Side-chain preferences of a minibinder on an acidic ankyrin repeat surface

A glutamate near the end of a target helix, ringed by arginines from the binder, is the most distinctive residue of the site examined here. It belongs to a broad, acidic face of an ankyrin repeat domain-containing protein from Actinomycetes, and the binder is an 86-residue helical miniprotein. All structures and binding effects described here are computed predictions, and none is an experimental measurement.

Target sequence: MTEPDLSALRERAEHGDTSATDELIELATELGDLLELRRLADAGNPTATDELIQLAAEQGDLQELRRLSDRGNATATDQLIELATELDNMDELKRLADQGSTTAAEQLAELTAE

Starting binder sequence: SRARKRLRFLLRLLGKDEDLVDEYEEALRDPDRAYALAIELLQEAIDQGNESGQPSVLRAFGPYLREEGRDEIKRIAREARRAAFQ

Here is the predicted structure of the unmutated complex.
Amino acid sequence: MTEPDLSALRERAEHGDTSATDELIELATELGDLLELRRLADAGNPTATDELIQLAAEQGDLQELRRLSDRGNATATDQLIELATELDNMDELKRLADQGSTTAAEQLAELTAE
Amino acid sequence: SRARKRLRFLLRLLGKDEDLVDEYEEALRDPDRAYALAIELLQEAIDQGNESGQPSVLRAFGPYLREEGRDEIKRIAREARRAAFQ
Repeated sequence: MTEPDLSALRERAEHGDTSATDELIELATELGDLLELRRLADAGNPTATDELIQLAAEQGDLQELRRLSDRGNATATDQLIELATELDNMDELKRLADQGSTTAAEQLAELTAE
Repeated sequence: SRARKRLRFLLRLLGKDEDLVDEYEEALRDPDRAYALAIELLQEAIDQGNESGQPSVLRAFGPYLREEGRDEIKRIAREARRAAFQ
């Protein structure tokens, strides 16, 4: 492949070319392109969703993790709990525990017992 | 310490003995030991199908790895995630 053309790559992906979609995800991941990963994730691509979660976790982006967690993504919820625990963010842990997270409740109990 | 918090969370997430936290924290002092352990735990997360474990390995070990090691762990994790969704 001589060089990628983003417009051609997006066109191929829109027509169901999974290789083109994989290339877009890889490029967006390498560039840290959160917007592109979000677009692909919102379109229903599970690989893009996982890359978005990993990028948000690496950046400490509580708002992105919360957005994904609120939409029901279990991995985003776990990453949000981890980040909240690391930061001693008891309000976030309490909200997650109130929503039914046993893990968040356990982390909150451990932090308050300290 | 934040490093110990990240390691403890990762051990719990993978179902491993949290008493290992001291040994794992010691490994972080040597980039080669940190990389070897990170690869082992990443493979364990992959074998479990534990999607949360993969980013947690990077958070716990990433600051202590050489750039090449971090890049390789990211690449392995990305490939494993793509294989799981195909």

That glutamate is Glu86. At the start, binder helix 1 lies against it and its neighbours, helix 4 crosses the target's Gln54, Asp78 and Gln79, and helix 5 reaches the target's Pro46, Asp50, Glu51 and Glu58. Each trial makes substitutions in the best binder so far, called the parent, and is compared with it.

Trial 1, E51Y+P55F, is predicted to bind better and becomes the parent. On helix 4, Glu51 sits close to the like-charged target Asp50, whereas Tyr51 rests against that aspartate and hydrogen bonds to it. Phe55 keeps the proline's contacts with target Gln54 and Gln79 and also reaches Ile53 and Thr75. Relief of repulsion and fuller packing are both plausible causes.

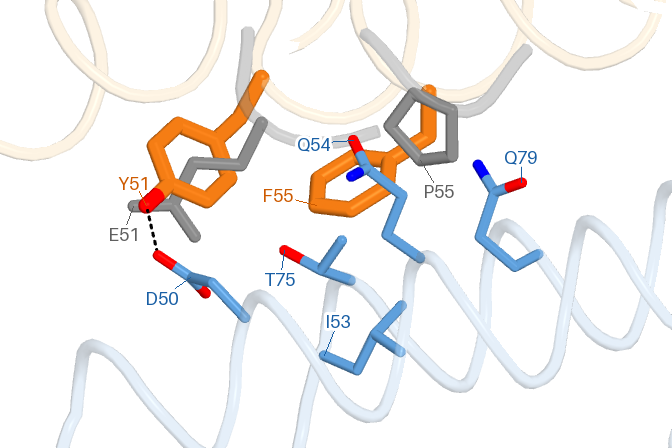
E51Y+P55F beside target Asp50, Ile53, Gln54, Thr75 and Gln79, with old side chains in gray, new ones in orange and target residues in blue. Throughout, dashed lines are the polar contacts of just the one model drawn; the text counts only contacts that most of the models share.

Trial 2 makes K5R+F9Y on helix 1, and computed binding falls sharply. In the parent, Lys5 pairs with target Asp88, and Phe9 lies against target Ile81, Glu82, Thr85 and Gln107. The variant cannot be placed reliably on the target. The added hydroxyl may be hard to accommodate, but no new contacts are available to confirm this.

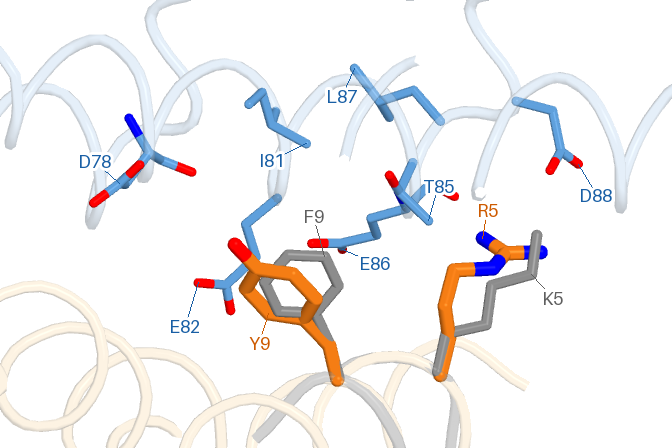
K5R+F9Y superimposed on the parent's pose, near target Ile81, Glu82, Thr85, Glu86 and Asp88.

With G62L+K74R, trial 3 outperforms the parent in silico and replaces it. Gly62 on helix 4 has no stable contact, while leucine reaches target Glu58. On helix 5, Arg74 preserves the lysine's salt bridge to the same glutamate. The gain may come from covering the carbon stem of Glu58 while its charge stays paired.

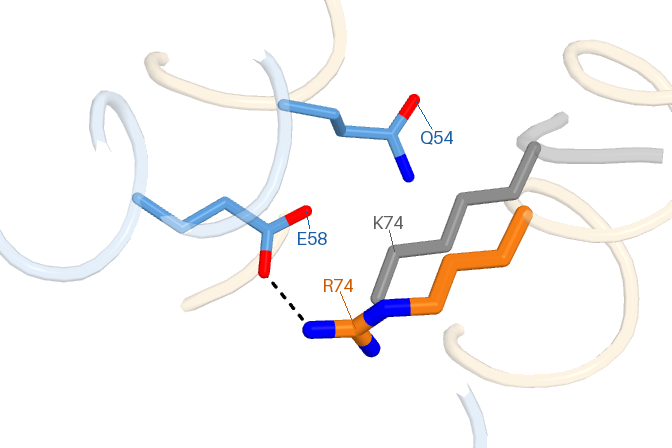
K74R with target Gln54 and Glu58.

Trial 4, R59N+R81Y, ranks far worse. Arg59 on helix 4 bridges to target Glu82 and Glu86 and hydrogen bonds to the Ala57 backbone, while Arg81 on helix 5 engages target Asp50, Glu51 and Gln54. Neither replacement holds a steady contact. The binder shifts, and its Tyr51 and Phe55 lose Asp50, which suggests that the long cationic side chains help set the pose.

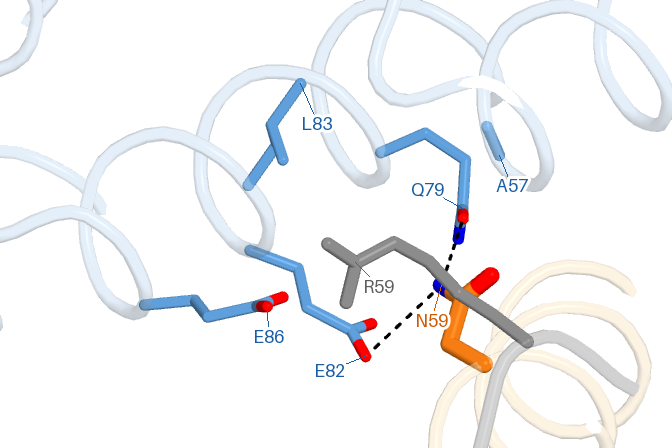
R59N among target Ala57, Gln79, Glu82, Leu83 and Glu86.

In trial 5, K5R+Y51F is predicted to bind worse. Arg5 exchanges the lysine's salt bridge with target Asp88 for one with Glu114. Phe51 still lies against target Asp50 but lacks the hydroxyl that bonds to it. That missing hydrogen bond is a reasonable explanation, although the trial does not isolate it.

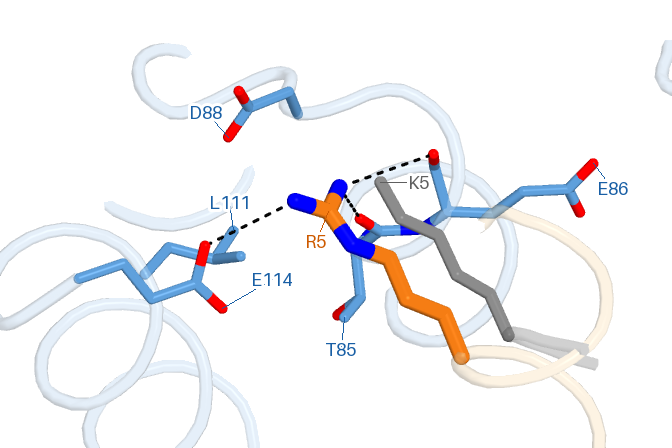
K5R near target Thr85, Glu86, Asp88 and Glu114.

Trial 6 places D71R+F85Q on helix 5; computed binding goes up, and both are retained. Phe85 only grazes target Asp50, whereas Gln85 hydrogen bonds to it and to the backbone of Pro46, against which it also packs. Asp71 has no steady partner and Arg71 merely brushes target Glu30, though the charge reversal may suit so acidic a surface.

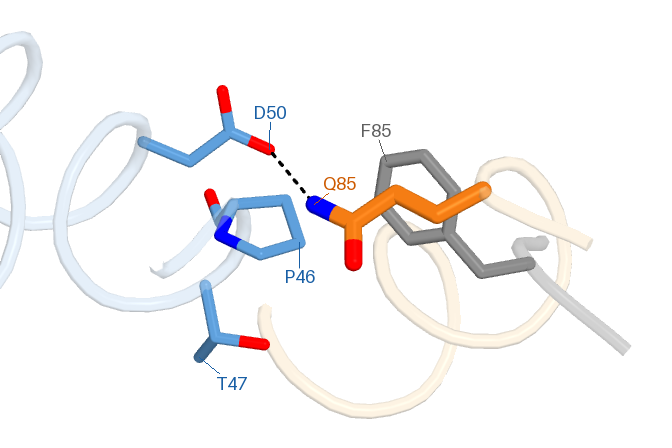
F85Q beside target Pro46, Thr47 and Asp50.

Trial 7, R6T+F55L, underperforms in silico by a wide margin. On helix 1, Thr6 gives up the arginine's salt bridge to target Glu86 and scarcely reaches the surface. Leu55 retains target Gln54 and Gln79 but loses the ring's contacts with Asp50, Ile53 and Thr75. Either the lost charge pair or the reduced packing could be responsible.

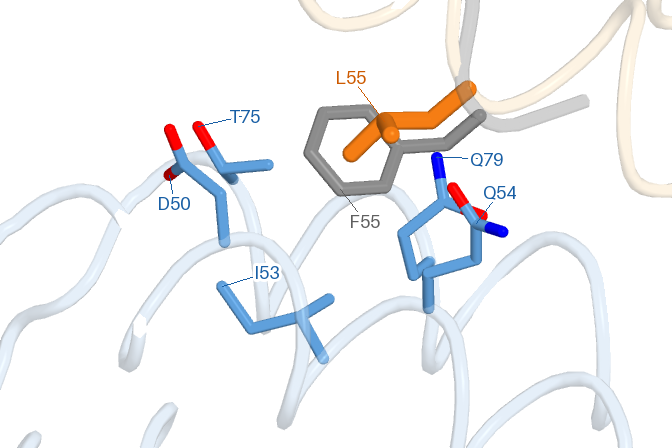
F55L against target Asp50, Ile53, Gln54, Thr75 and Gln79.

The Y51T+L62R variant of trial 8 ranks worse. Arg62 adds a salt bridge to target Glu58 while keeping the leucine's packing. The short Thr51, however, loses target Asp50 and makes only glancing contact with Thr75. A further charge at Glu58, already paired with binder Arg74, apparently does not make up for the tyrosine.

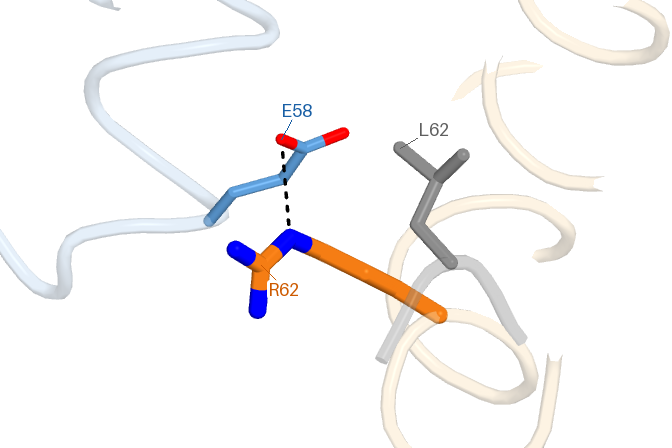
L62R next to target Glu58.

Trial 9 introduces R2D+R59E and is predicted to bind far worse. Arg2 on helix 1 and Arg59 on helix 4 both form salt bridges with target Glu86 in the parent. With acids in their place, no dependable pose emerges, probably because attraction to this cluster of carboxylates turns into repulsion.

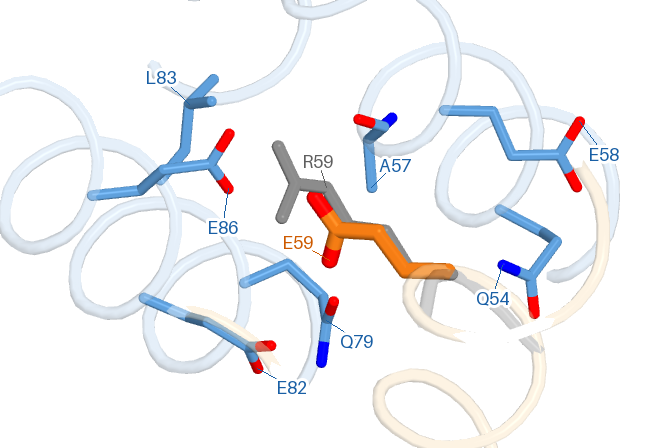
R59E overlaid on the parent's pose, with target Ala57, Glu58, Glu82 and Glu86.

With R59I+R74Q in trial 10, computed binding goes down. Ile59 still touches target Ala57 but can neither bond to its backbone nor pair with Glu86. Gln74 keeps only a faint contact with target Glu58 in place of a salt bridge. Neutral side chains seem to be poor replacements for these charges, even when some packing survives.

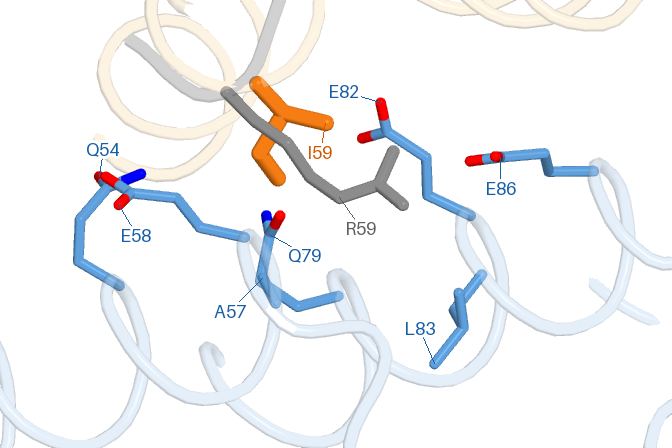
R59I among target Ala57, Glu58, Glu82 and Glu86.

Trial 11 combines K5R+R81K+Q85R, ranks better and supplies the next parent. Arg5 here reproduces the lysine's contacts with target Glu86 and Asp88, and Lys81 stays against target Asp50 while losing a hydrogen bond to Gln54. Arg85 trades the glutamine's hydrogen bonds for a salt bridge to Asp50 and a hydrogen bond to target Thr47, lying along Pro46 and Thr47. The contacts point to position 85 as a possible source of the gain, but the substitutions are not separated.

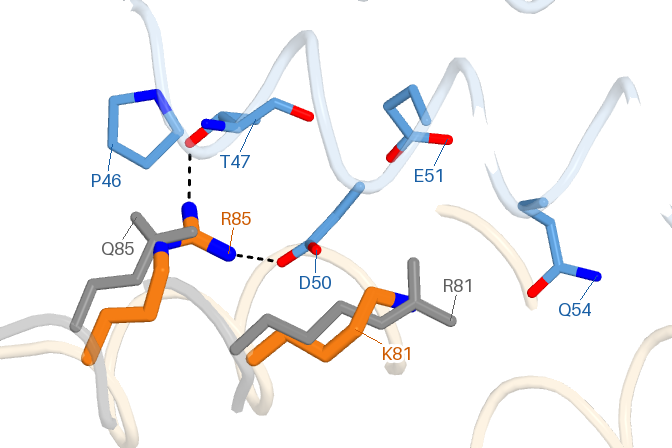
R81K+Q85R with target Pro46, Thr47, Asp50, Glu51 and Gln54.

In trial 12, R6K+F55N+R82E greatly underperforms the parent in silico. Lys6 maintains the salt bridge to target Glu86. The small, polar Asn55 loses target Asp50, Ile53 and Thr75, just as leucine does. On helix 5, Glu82 touches target Thr47 but forfeits the arginine's pairing with Asp22. Lost ring packing and added negative charge may both contribute.

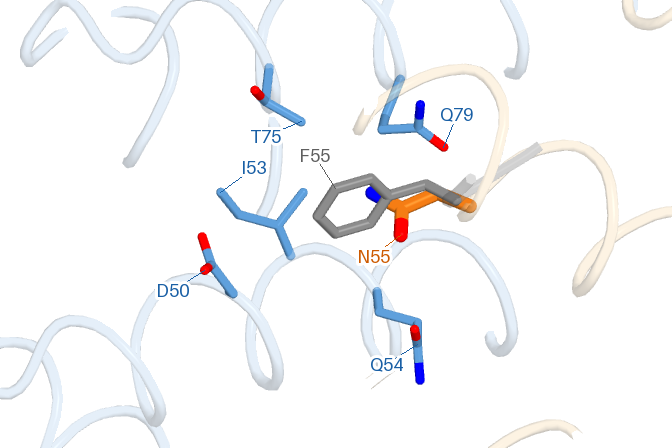
F55N against target Asp50, Ile53, Gln54, Thr75 and Gln79.

Trial 13, R2K+R74V+K81N, is predicted to bind much worse. In the parent, Arg2 pairs with target Glu86, Arg74 touches target Thr29 and pairs with Glu58, and Lys81 rests on target Asp50. The variant's placement is too uncertain for its contacts to be read, but removing positive charge from helix 5 is a plausible cause.

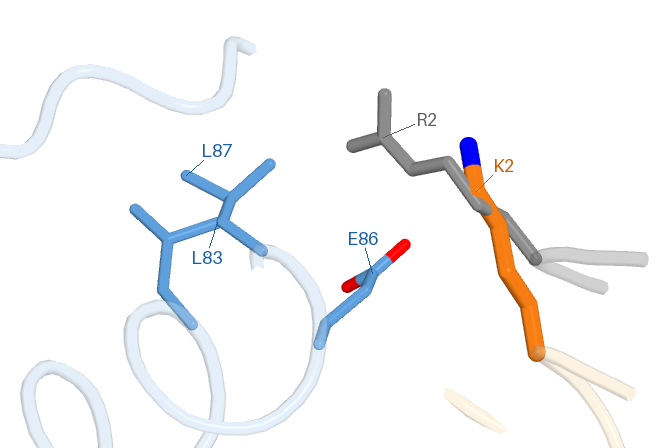
R2K near target Leu83, Glu86 and Leu87.

Trial 14 makes F55R+L58H on helix 4, and computed binding drops steeply. Both Phe55 and Leu58 cover target Gln54 in the parent, and the variant finds no well-defined pose. The middle of the site, around target Ile53, Gln54 and Thr75, seems to prefer nonpolar packing to another positive charge, despite its acidic surroundings.

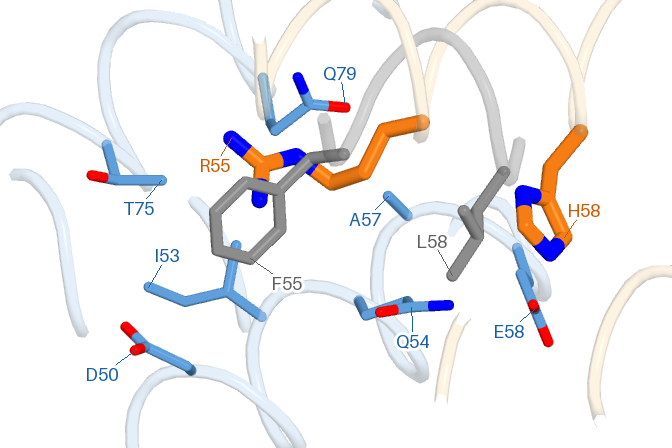
F55R+L58H with target Asp50, Ile53, Gln54, Ala57, Thr75 and Gln79.

Trial 15, R2M+F9L, leaves computed binding essentially unchanged, and the parent stays. Met2 lies against target Glu86 without the arginine's salt bridge. Leu9 contacts target Thr85 and Glu86, where phenylalanine contacts Glu82 and Thr85. Unless the two effects cancel, neither the charge at position 2 nor the ring at position 9 appears essential.

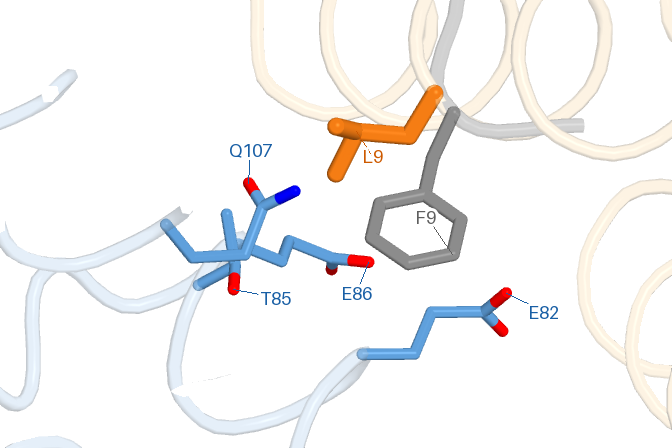
F9L beside target Glu82, Thr85, Glu86 and Gln107.

The Y51E+Y64D+R85F variant of trial 16 ranks far worse. It removes both the Tyr51 hydrogen bond and the Arg85 salt bridge to target Asp50, and returns an acid to that neighbourhood. Tyr64 on helix 4 has no lasting target contact, so aspartate there might act through overall charge or the binder's fold. No reliable bound arrangement is obtained.

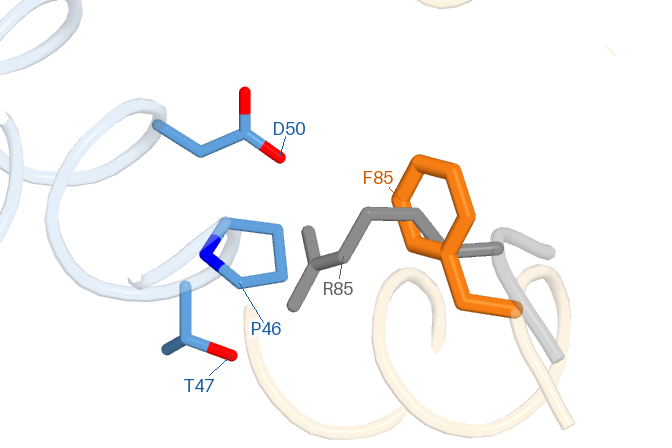
R85F laid onto the parent's pose, with target Pro46, Thr47 and Asp50.

In trial 17, F9Y+R85F is predicted to bind far worse. Tyr9 keeps target Glu82 and Thr85 and adds Gln107, so its contacts reveal no penalty, although the other variant carrying it also fares badly. Phe85 lies against target Pro46 and Asp50 but loses the arginine's salt bridge and its hydrogen bond to Thr47, which may account for part of the fall.

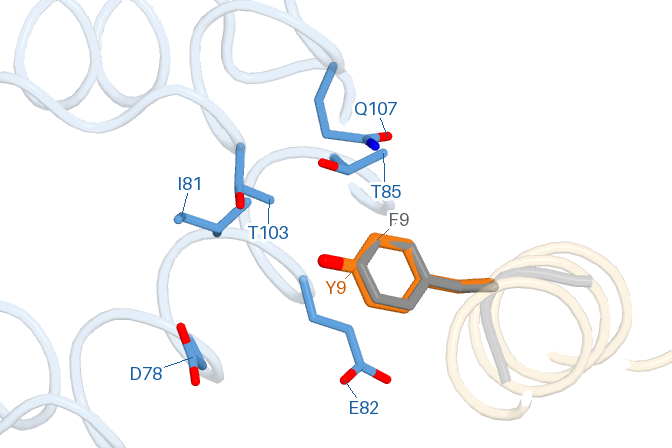
F9Y among target Ile81, Glu82, Thr85 and Gln107.

The best design overall is that of trial 11, which differs from the start by K5R+E51Y+P55F+G62L+D71R+K74R+R81K+F85R. It ranks far better than the starting binder, and its interface is predicted with confidence.

Final binder sequence: SRARRRLRFLLRLLGKDEDLVDEYEEALRDPDRAYALAIELLQEAIDQGNYSGQFSVLRAFLPYLREEGRREIRRIAREAKRAARQ

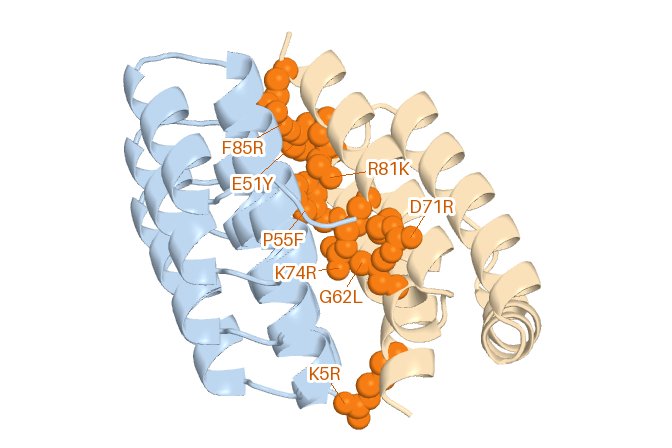
The whole final complex, with the target in pale blue, the binder in pale orange and side chains that differ from the start as orange spheres.

Against this target, the predictions favor an aromatic centre flanked by positive charge, with the caveat that every substitution is assessed alongside others. On binder helix 4, they favor phenylalanine at position 55, spanning target Ile53, Gln54, Thr75 and Gln79, and tyrosine at 51, hydrogen bonded to target Asp50. Leucines at 58 and 62 extend this packing. Around the centre, the preferred design uses arginines at 6 and 59 for target Glu86, at 74 for Glu58 and at 85 for Asp50. Binder positions 5 and 81 appear to accept either lysine or arginine, while 2 and 9 tolerate methionine and leucine, respectively.

The predictions disfavor variants that put acids at binder positions 51, 59 or 82, smaller or charged side chains at 55, or neutral ones at 59, 74 and 81. Tyrosine at 9 and phenylalanine at 85 are also suspect. Positive charge is expected to help most where it can reach a target carboxylate without displacing the aromatic centre.